User: The target is a nucleotidyltransferase domain-containing protein from Anaerovorax odorimutans.

Target sequence: MCSKDTLDAILKRVCERAKSEFGSQLNSVILYGSYAREDYDDESDIDVMVIVDLPASKVKEFNRAFSDFSLELDLQYDIVVSLLLQDKATFERWKGSSPFFKNVIKEGVEFVA

Starting minibinder: NKPPSPKKQVRALQREFVRILKRPKSEESLEQVEQILEELEKFAHDPSARKLYEKFRESIKYRYFN

In silico complex, binder last:
Amino acid sequence: MCSKDTLDAILKRVCERAKSEFGSQLNSVILYGSYAREDYDDESDIDVMVIVDLPASKVKEFNRAFSDFSLELDLQYDIVVSLLLQDKATFERWKGSSPFFKNVIKEGVEFVA
Amino acid sequence: NKPPSPKKQVRALQREFVRILKRPKSEESLEQVEQILEELEKFAHDPSARKLYEKFRESIKYRYFN
């Protein structure tokens, strides 16, 4: 479990890292899950989706780097950060039908337009 | 001299894992991270440590077996 200030610091770090990597191709950073709903507990992780305007195959090339970044956040803030890279096209295609993406839209808090 | 607390032991494993991941992959570095994963498993009764264990397993897959 983390404070509001810690959550804000983590989200700032994620936004800065995503902006540095993707520039204008960064579509959005979305907080979802229990921290977005404000019903988290001591065992909840912080769930964050980074939506990128690149083909899915290109987005996959960054999975290792962002996995490493996520592990550094876990260590620095003593919490589990679940960080998911998602291509924009797949998100747009399934956002109206996938239960997972529908929940992200319903409960999510967006930080980058 | 008392042994480190479970929390301090987990954090030491986290630091070591991250340090090794910054190096080029090799059979030696795979062996090292698998040893860290084995030690972390001893703490997996704690939910936070279990989540870290699962994240480490996934990271190893990304780096060594993809």

Expert: All structures and binding effects described here come from computational prediction, not laboratory measurement.

User: The first mutant is Ser59Ala, in the binder's third helix. The serine grazes the target's Ser67, Asp68 and Leu71. What happens?

Expert: It is predicted to bind more tightly and becomes the running best. Alanine still brushes Ser67 and Leu71, while binder Lys55 loses its packing against target Asp74. The contacts don't explain the gain, though alanine generally stabilizes helices better than serine.

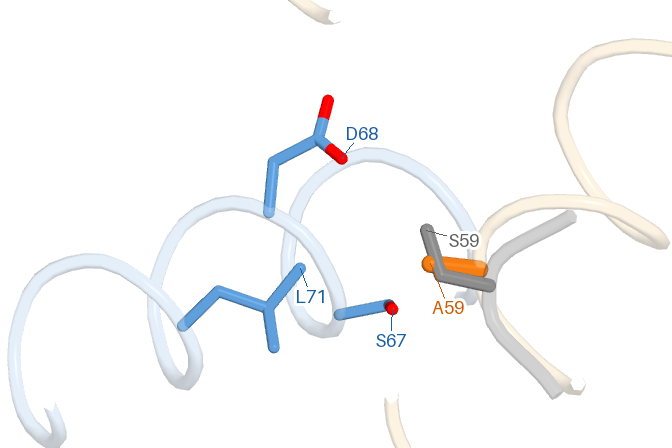
Ser59Ala near target Ser67, Asp68 and Leu71, with the old side chain gray, the new one orange and target residues blue. Here and below, any dashes link polar atoms that lie close in one sampled model; the text goes by what most predictions agree on, which may be fewer bonds.

User: What about Pro47Val? This proline begins the third helix and rests against target Glu43.

Expert: The modelled interface deteriorates sharply, leaving no reliable binding pose. Proline's rigid ring may set up the start of the helix in a way valine cannot.

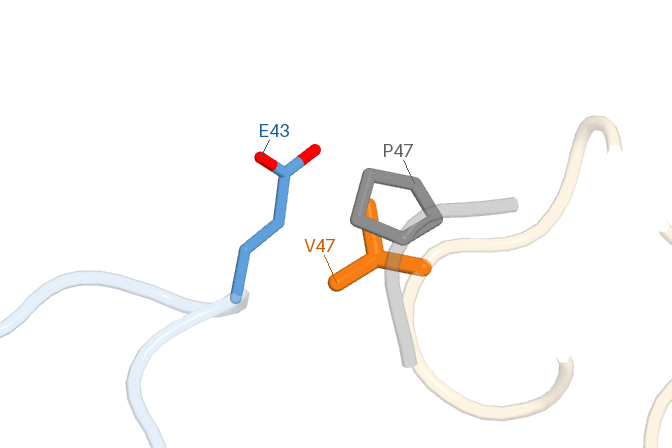
Pro47Val overlaid on the earlier pose, beside target Glu43.

User: Next is Arg11Tyr+Leu52Pro. Arg11, in the first helix, forms a salt bridge with target Asp78 and hydrogen-bonds to the backbone of Leu75. Leu52, in the third, packs against target Asp74 and Val80.

Expert: The pair is predicted to be severely damaging, and the binder cannot be placed with confidence. Tyrosine gives up the positive charge, and proline tends to break a helix, so either could be responsible.

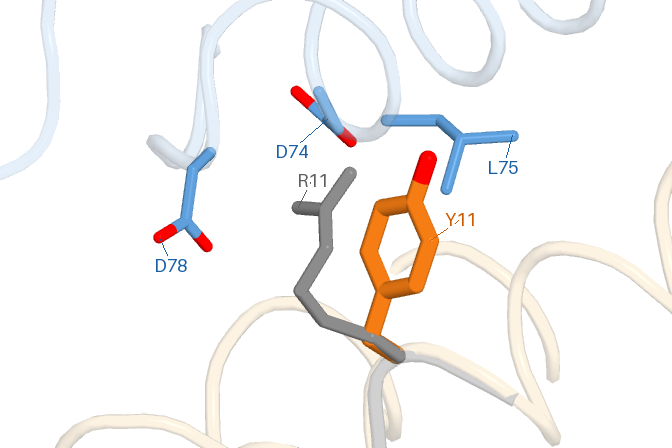
Arg11Tyr overlaid on the earlier pose, with target Asp74, Leu75 and Asp78.

User: And Lys22Arg+Lys55Arg? Lys22, in the first helix, pairs with target Glu72. Lys55 forms a salt bridge with target Asp74, lies against Leu71 and hydrogen-bonds to Ser70 and the backbone of Val81.

Expert: This mutant underperforms badly in silico, with no convincing pose. Both charges survive, so shape may matter. Arginine's broad tip might not fit where Lys55 sits, although the two mutations cannot be separated.

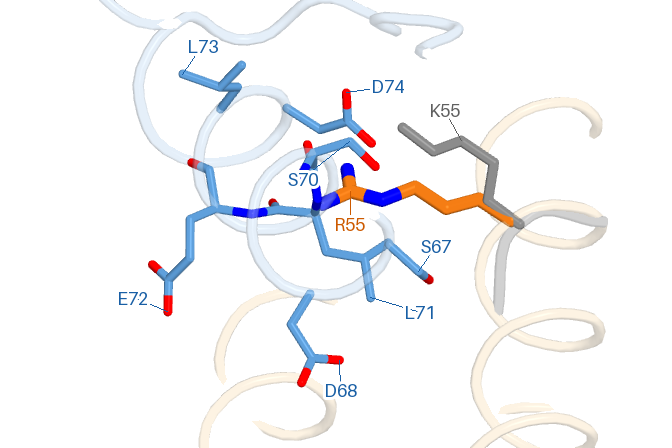
Lys55Arg overlaid on the earlier pose, with target residues including Ser70, Leu71 and Asp74.

User: How does Arg63Asn fare? The binder's arginine, late in the third helix, lies against the target's Arg64, another positive charge.

Expert: The modelled interface improves greatly, making this the running best. Asparagine keeps the packing and hydrogen-bonds to target Arg64 and Asp68. Replacing repulsion with a neutral amide that can both donate and accept hydrogen bonds probably outweighs a new approach of binder Lys25 to Arg64.

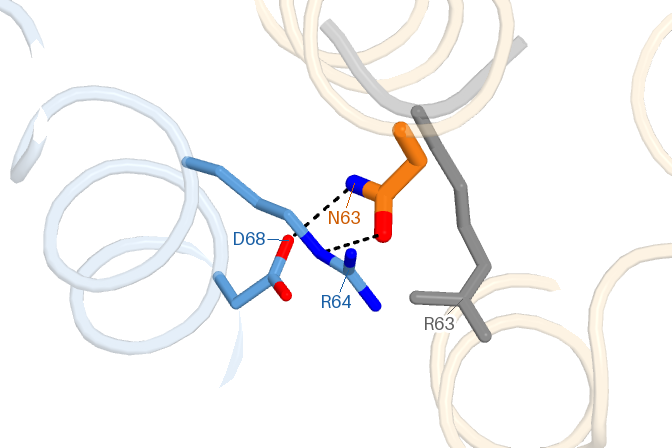
Arg63Asn with target Arg64 and Asp68.

User: Then Tyr64Trp, one step along the binder, where the tyrosine has no lasting contact with the target?

Expert: It is predicted to be tolerated, with essentially no change, and is not kept. The larger ring also makes no steady contact.

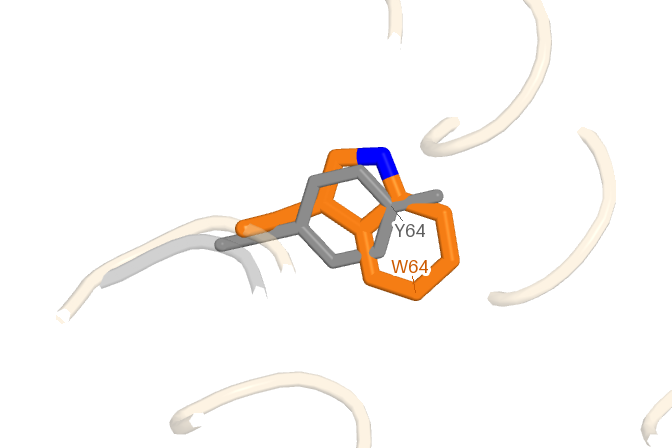
Tyr64Trp, with no target residue close enough to draw.

User: What does Lys2Ala do? That lysine is in the binder's opening loop, off the interface.

Expert: Predicted binding stays about the same, so the running best stands. Alanine doesn't engage the target either, and this charge seems dispensable.

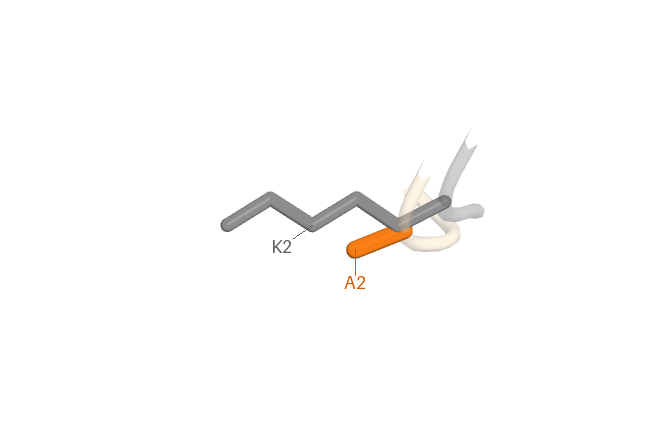
Lys2Ala, with no target residue within drawing range.

User: Now Glu58Gln+Tyr64Trp, both in the third helix. Neither original residue touches the target consistently.

Expert: The pair outperforms the running best in silico, and both mutations are carried forward. Neither new residue makes a steady contact. Since Tyr64Trp alone was neutral, the gain seems to need Glu58Gln, alone or in combination. Removing a negative charge may help against this acidic surface.

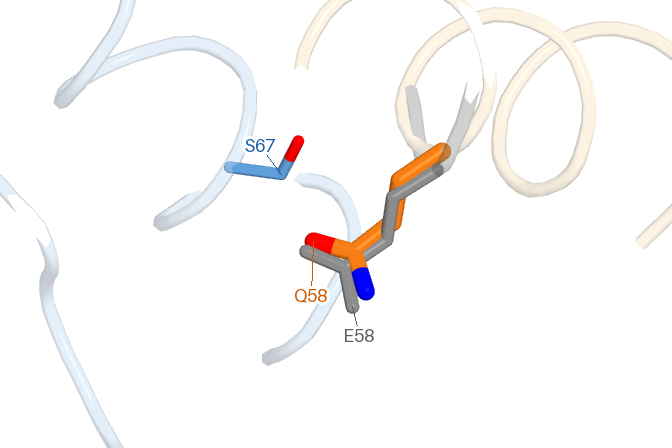
Glu58Gln near target Ser67.

User: What about Tyr62Gln? This third-helix ring lies across the target's Asn63, Arg64 and Ser67.

Expert: The mutant is predicted to bind more weakly. Glutamine still packs against Arg64 and hydrogen-bonds to Ser67, but loses the target's Asn63. That bond apparently cannot replace the ring's broad coverage.

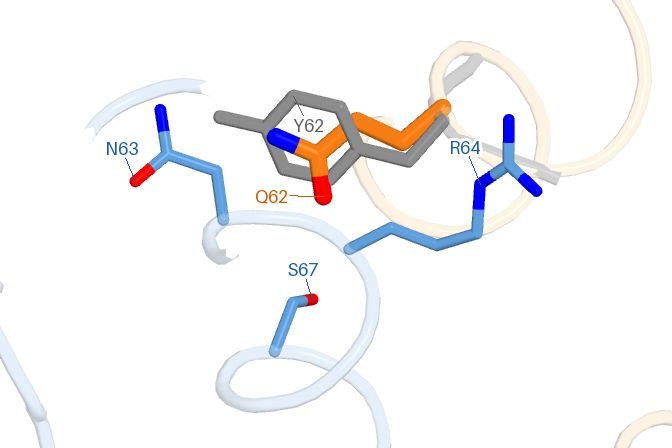
Tyr62Gln with target Asn63, Arg64 and Ser67.

User: And Gln14Leu, in the first helix? The glutamine only skims target Asp74 and Leu75.

Expert: The modelled interface deteriorates drastically, and no dependable pose remains. Such light contacts don't explain so large a loss. Possibly a polar amide suits the space beside Asp74 better than a hydrophobic side chain.

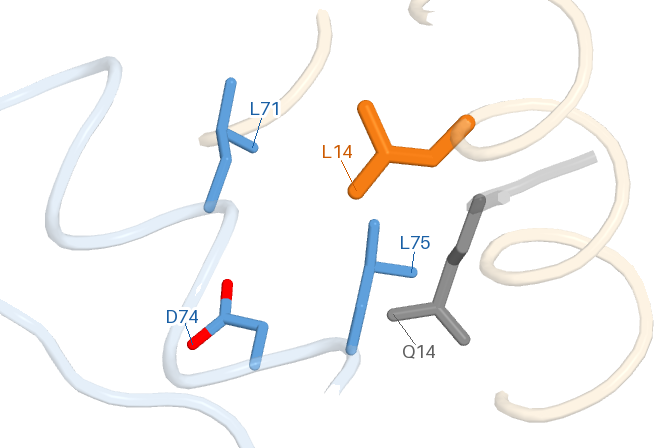
Gln14Leu with target Leu71, Asp74 and Leu75.

User: Suppose it is Gln14Leu+Arg57Lys. Arg57, in the third helix, has no regular target partner.

Expert: That is predicted to be highly damaging, with the pose again uncertain. Gln14Leu alone is enough to do this, so little can be learned about Lys57.

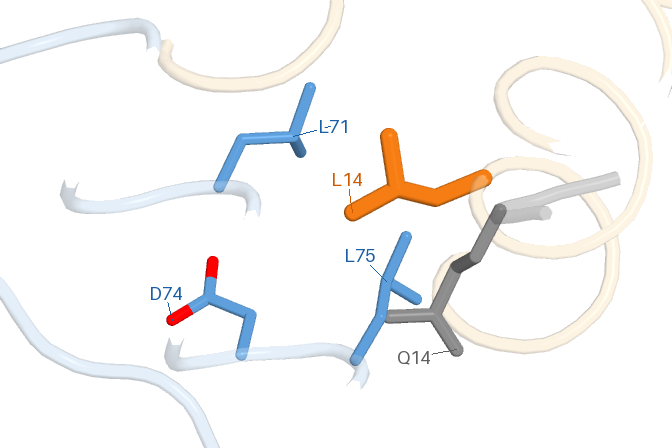
Gln14Leu from this pair, beside target Leu71, Asp74 and Leu75.

User: How about Ile20Thr? The isoleucine is in the first helix and doesn't steadily contact the target.

Expert: It performs about level with the running best in silico and is not adopted. Threonine also stays off the interface, which probably explains why the added polarity matters little.

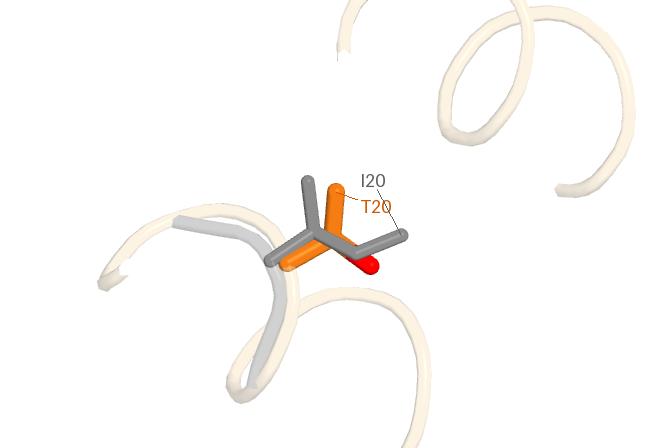
Ile20Thr, with no target residue near enough to show.

User: Next comes Ser48Ala+Asn63Asp, both in the third helix. Ser48 lightly touches target Glu43 and Val80. The binder's Asn63 packs against target Arg64 and hydrogen-bonds to Asp68.

Expert: This pair is predicted to bind far more weakly, with no trustworthy pose. Aspartate might attract Arg64, but it cannot donate the hydrogen bond to Asp68 and would repel that residue. Losing the serine's hydroxyl could also contribute.

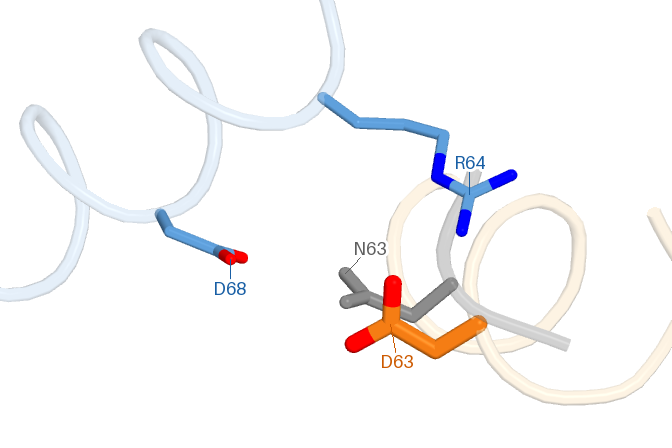
Asn63Asp with target Arg64 and Asp68.

User: What if the mutation is Gln14Trp, putting a ring where glutamine brushes target Asp74 and Leu75?

Expert: It underperforms by a wide margin in silico and finds no settled pose. Leucine and tryptophan are both more hydrophobic and bulkier near the backbone than glutamine, so the site may need something slender and polar.

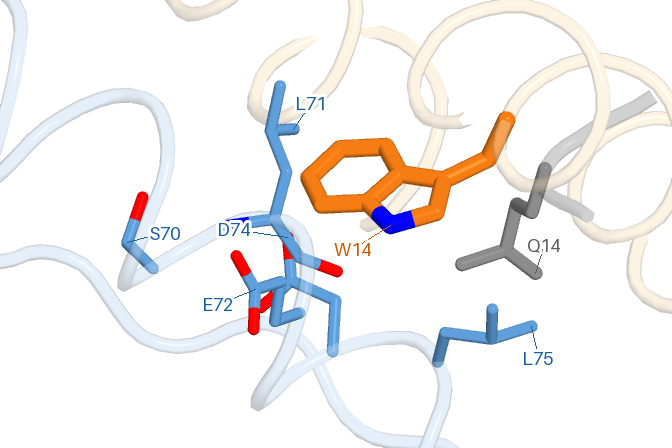
Gln14Trp overlaid on the earlier pose, with target residues including Leu71, Asp74 and Leu75.

User: And Tyr62Ala, removing the ring that covers target Asn63, Arg64 and Ser67?

Expert: The modelled interface deteriorates, though the binder stays docked. Alanine keeps only the Arg64 contact. As with glutamine, lost packing is the likely cause.

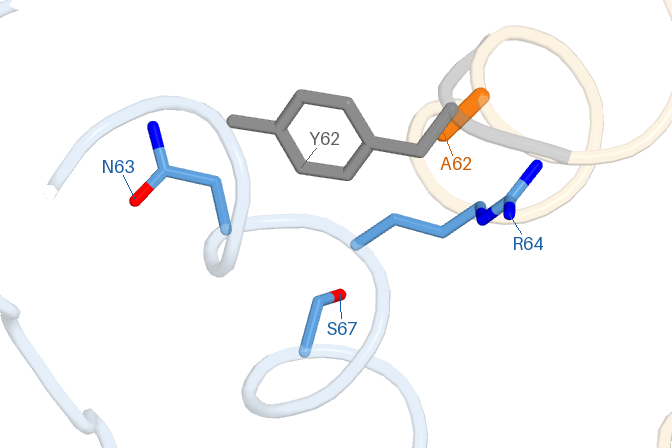
Tyr62Ala with target Asn63, Arg64 and Ser67.

User: What about Gln14Leu+Ile20Thr, combining the position near target Asp74 and Leu75 with the off-interface isoleucine?

Expert: Much weaker binding is predicted, without a credible pose. Ile20Thr was neutral by itself, which points to Gln14Leu.

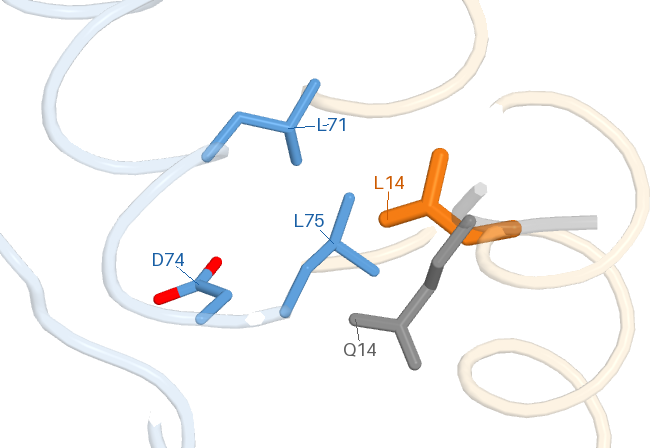
Gln14Leu from this combination, near target Leu71, Asp74 and Leu75.

User: Then Gln14Leu+Glu38Lys? Glu38 sits in the binder's second helix and makes no sustained target contact.

Expert: The mutant falls far short of the running best in silico, and its placement is unresolved. Extra positive charge here does not make up for Gln14Leu.

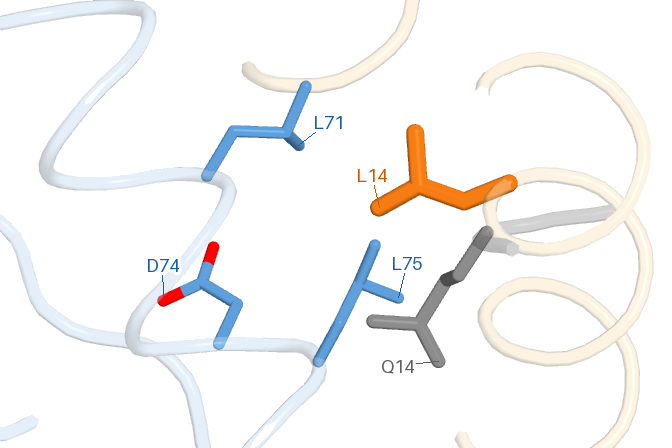
Gln14Leu from this mutant, with target Leu71, Asp74 and Leu75.

User: How does Leu52Ala do? The leucine packs against target Asp74 and Val80.

Expert: It is predicted to be very damaging, leaving no well-defined pose. Alanine suits a helix, so the likely problem is the gap left against Val80. Lost bulk here could also have contributed in the earlier mutant carrying Leu52Pro.

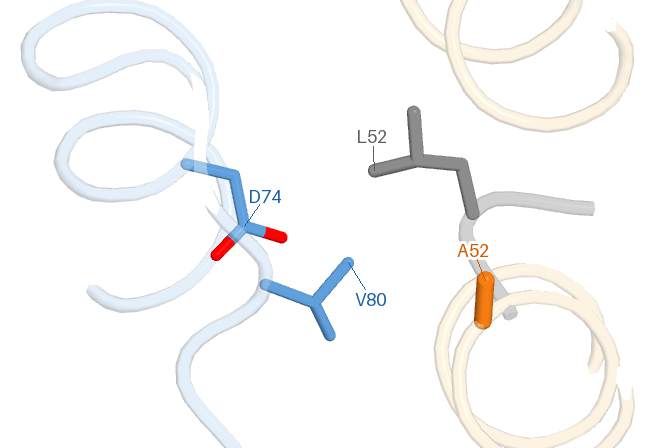
Leu52Ala with target Asp74 and Val80.

User: And Gln14Leu+Glu31Lys? Glu31 is another second-helix residue with no steady target partner.

Expert: The modelled interface deteriorates severely, and no secure pose emerges. This matches every other mutant containing Gln14Leu, so the effect of the charge reversal itself remains unknown.

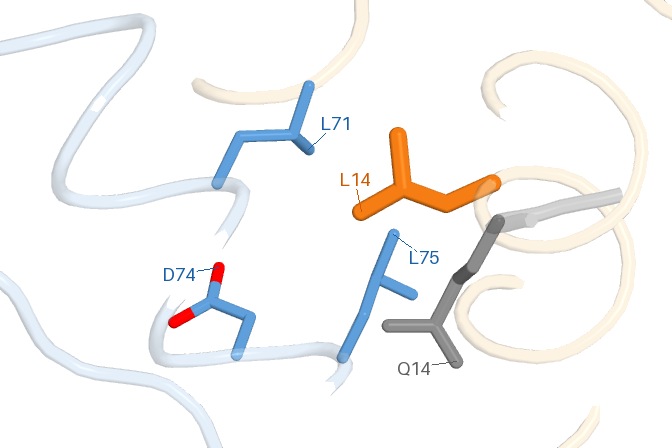
Gln14Leu from this double mutant, beside target Leu71, Asp74 and Leu75.

User: Which design is best overall?

Expert: The one carrying Glu58Gln+Ser59Ala+Arg63Asn+Tyr64Trp. It is predicted to bind far more tightly than the starting design, with a confidently modelled interface.

Final sequence: NKPPSPKKQVRALQREFVRILKRPKSEESLEQVEQILEELEKFAHDPSARKLYEKFRQAIKYNWFN

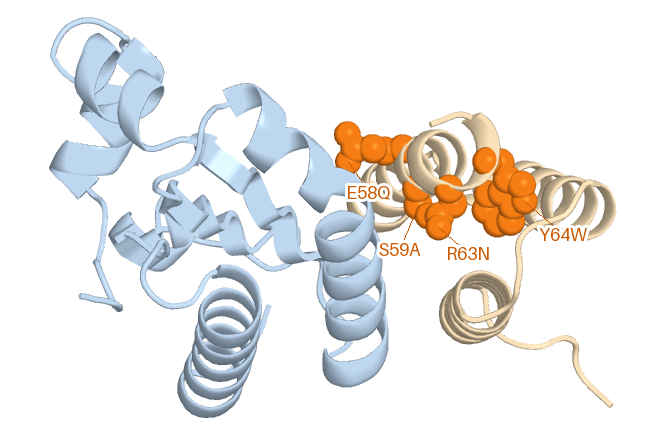
The final complex, with the target pale blue, the binder pale orange and the side chains that differ from the start as orange spheres.

User: What does this target want from a binder?

Expert: The predictions favor hydrophobic packing surrounded by well-matched polar groups. Binder Phe17, Val18 and Phe56 cover target Leu71, with Val18 and Arg15 against Leu75, though none of these was varied. Leu52 supplies bulk against target Val80, and Tyr62 lays a broad ring over target Asn63, Arg64 and Ser67.

The target's acidic residues are met by positive side chains: binder Lys7 and Arg11 at Asp78, Lys51 at Asp45, and Lys55 at Asp74. Between the target's oppositely charged Arg64 and Asp68, a neutral asparagine at binder position 63 gives the largest predicted gain. Alanine at 59 is predicted to be advantageous too, as is glutamine at 58 alongside Trp64.

The predictions argue against arginine at binder position 63, shrinking Leu52 or Tyr62, swapping Pro47 for valine, and large hydrophobic replacements for Gln14, despite its light contact. Arg11Tyr, Lys22Arg, Lys55Arg, Ser48Ala and Asn63Asp also deserve caution, although each appears only in a pair.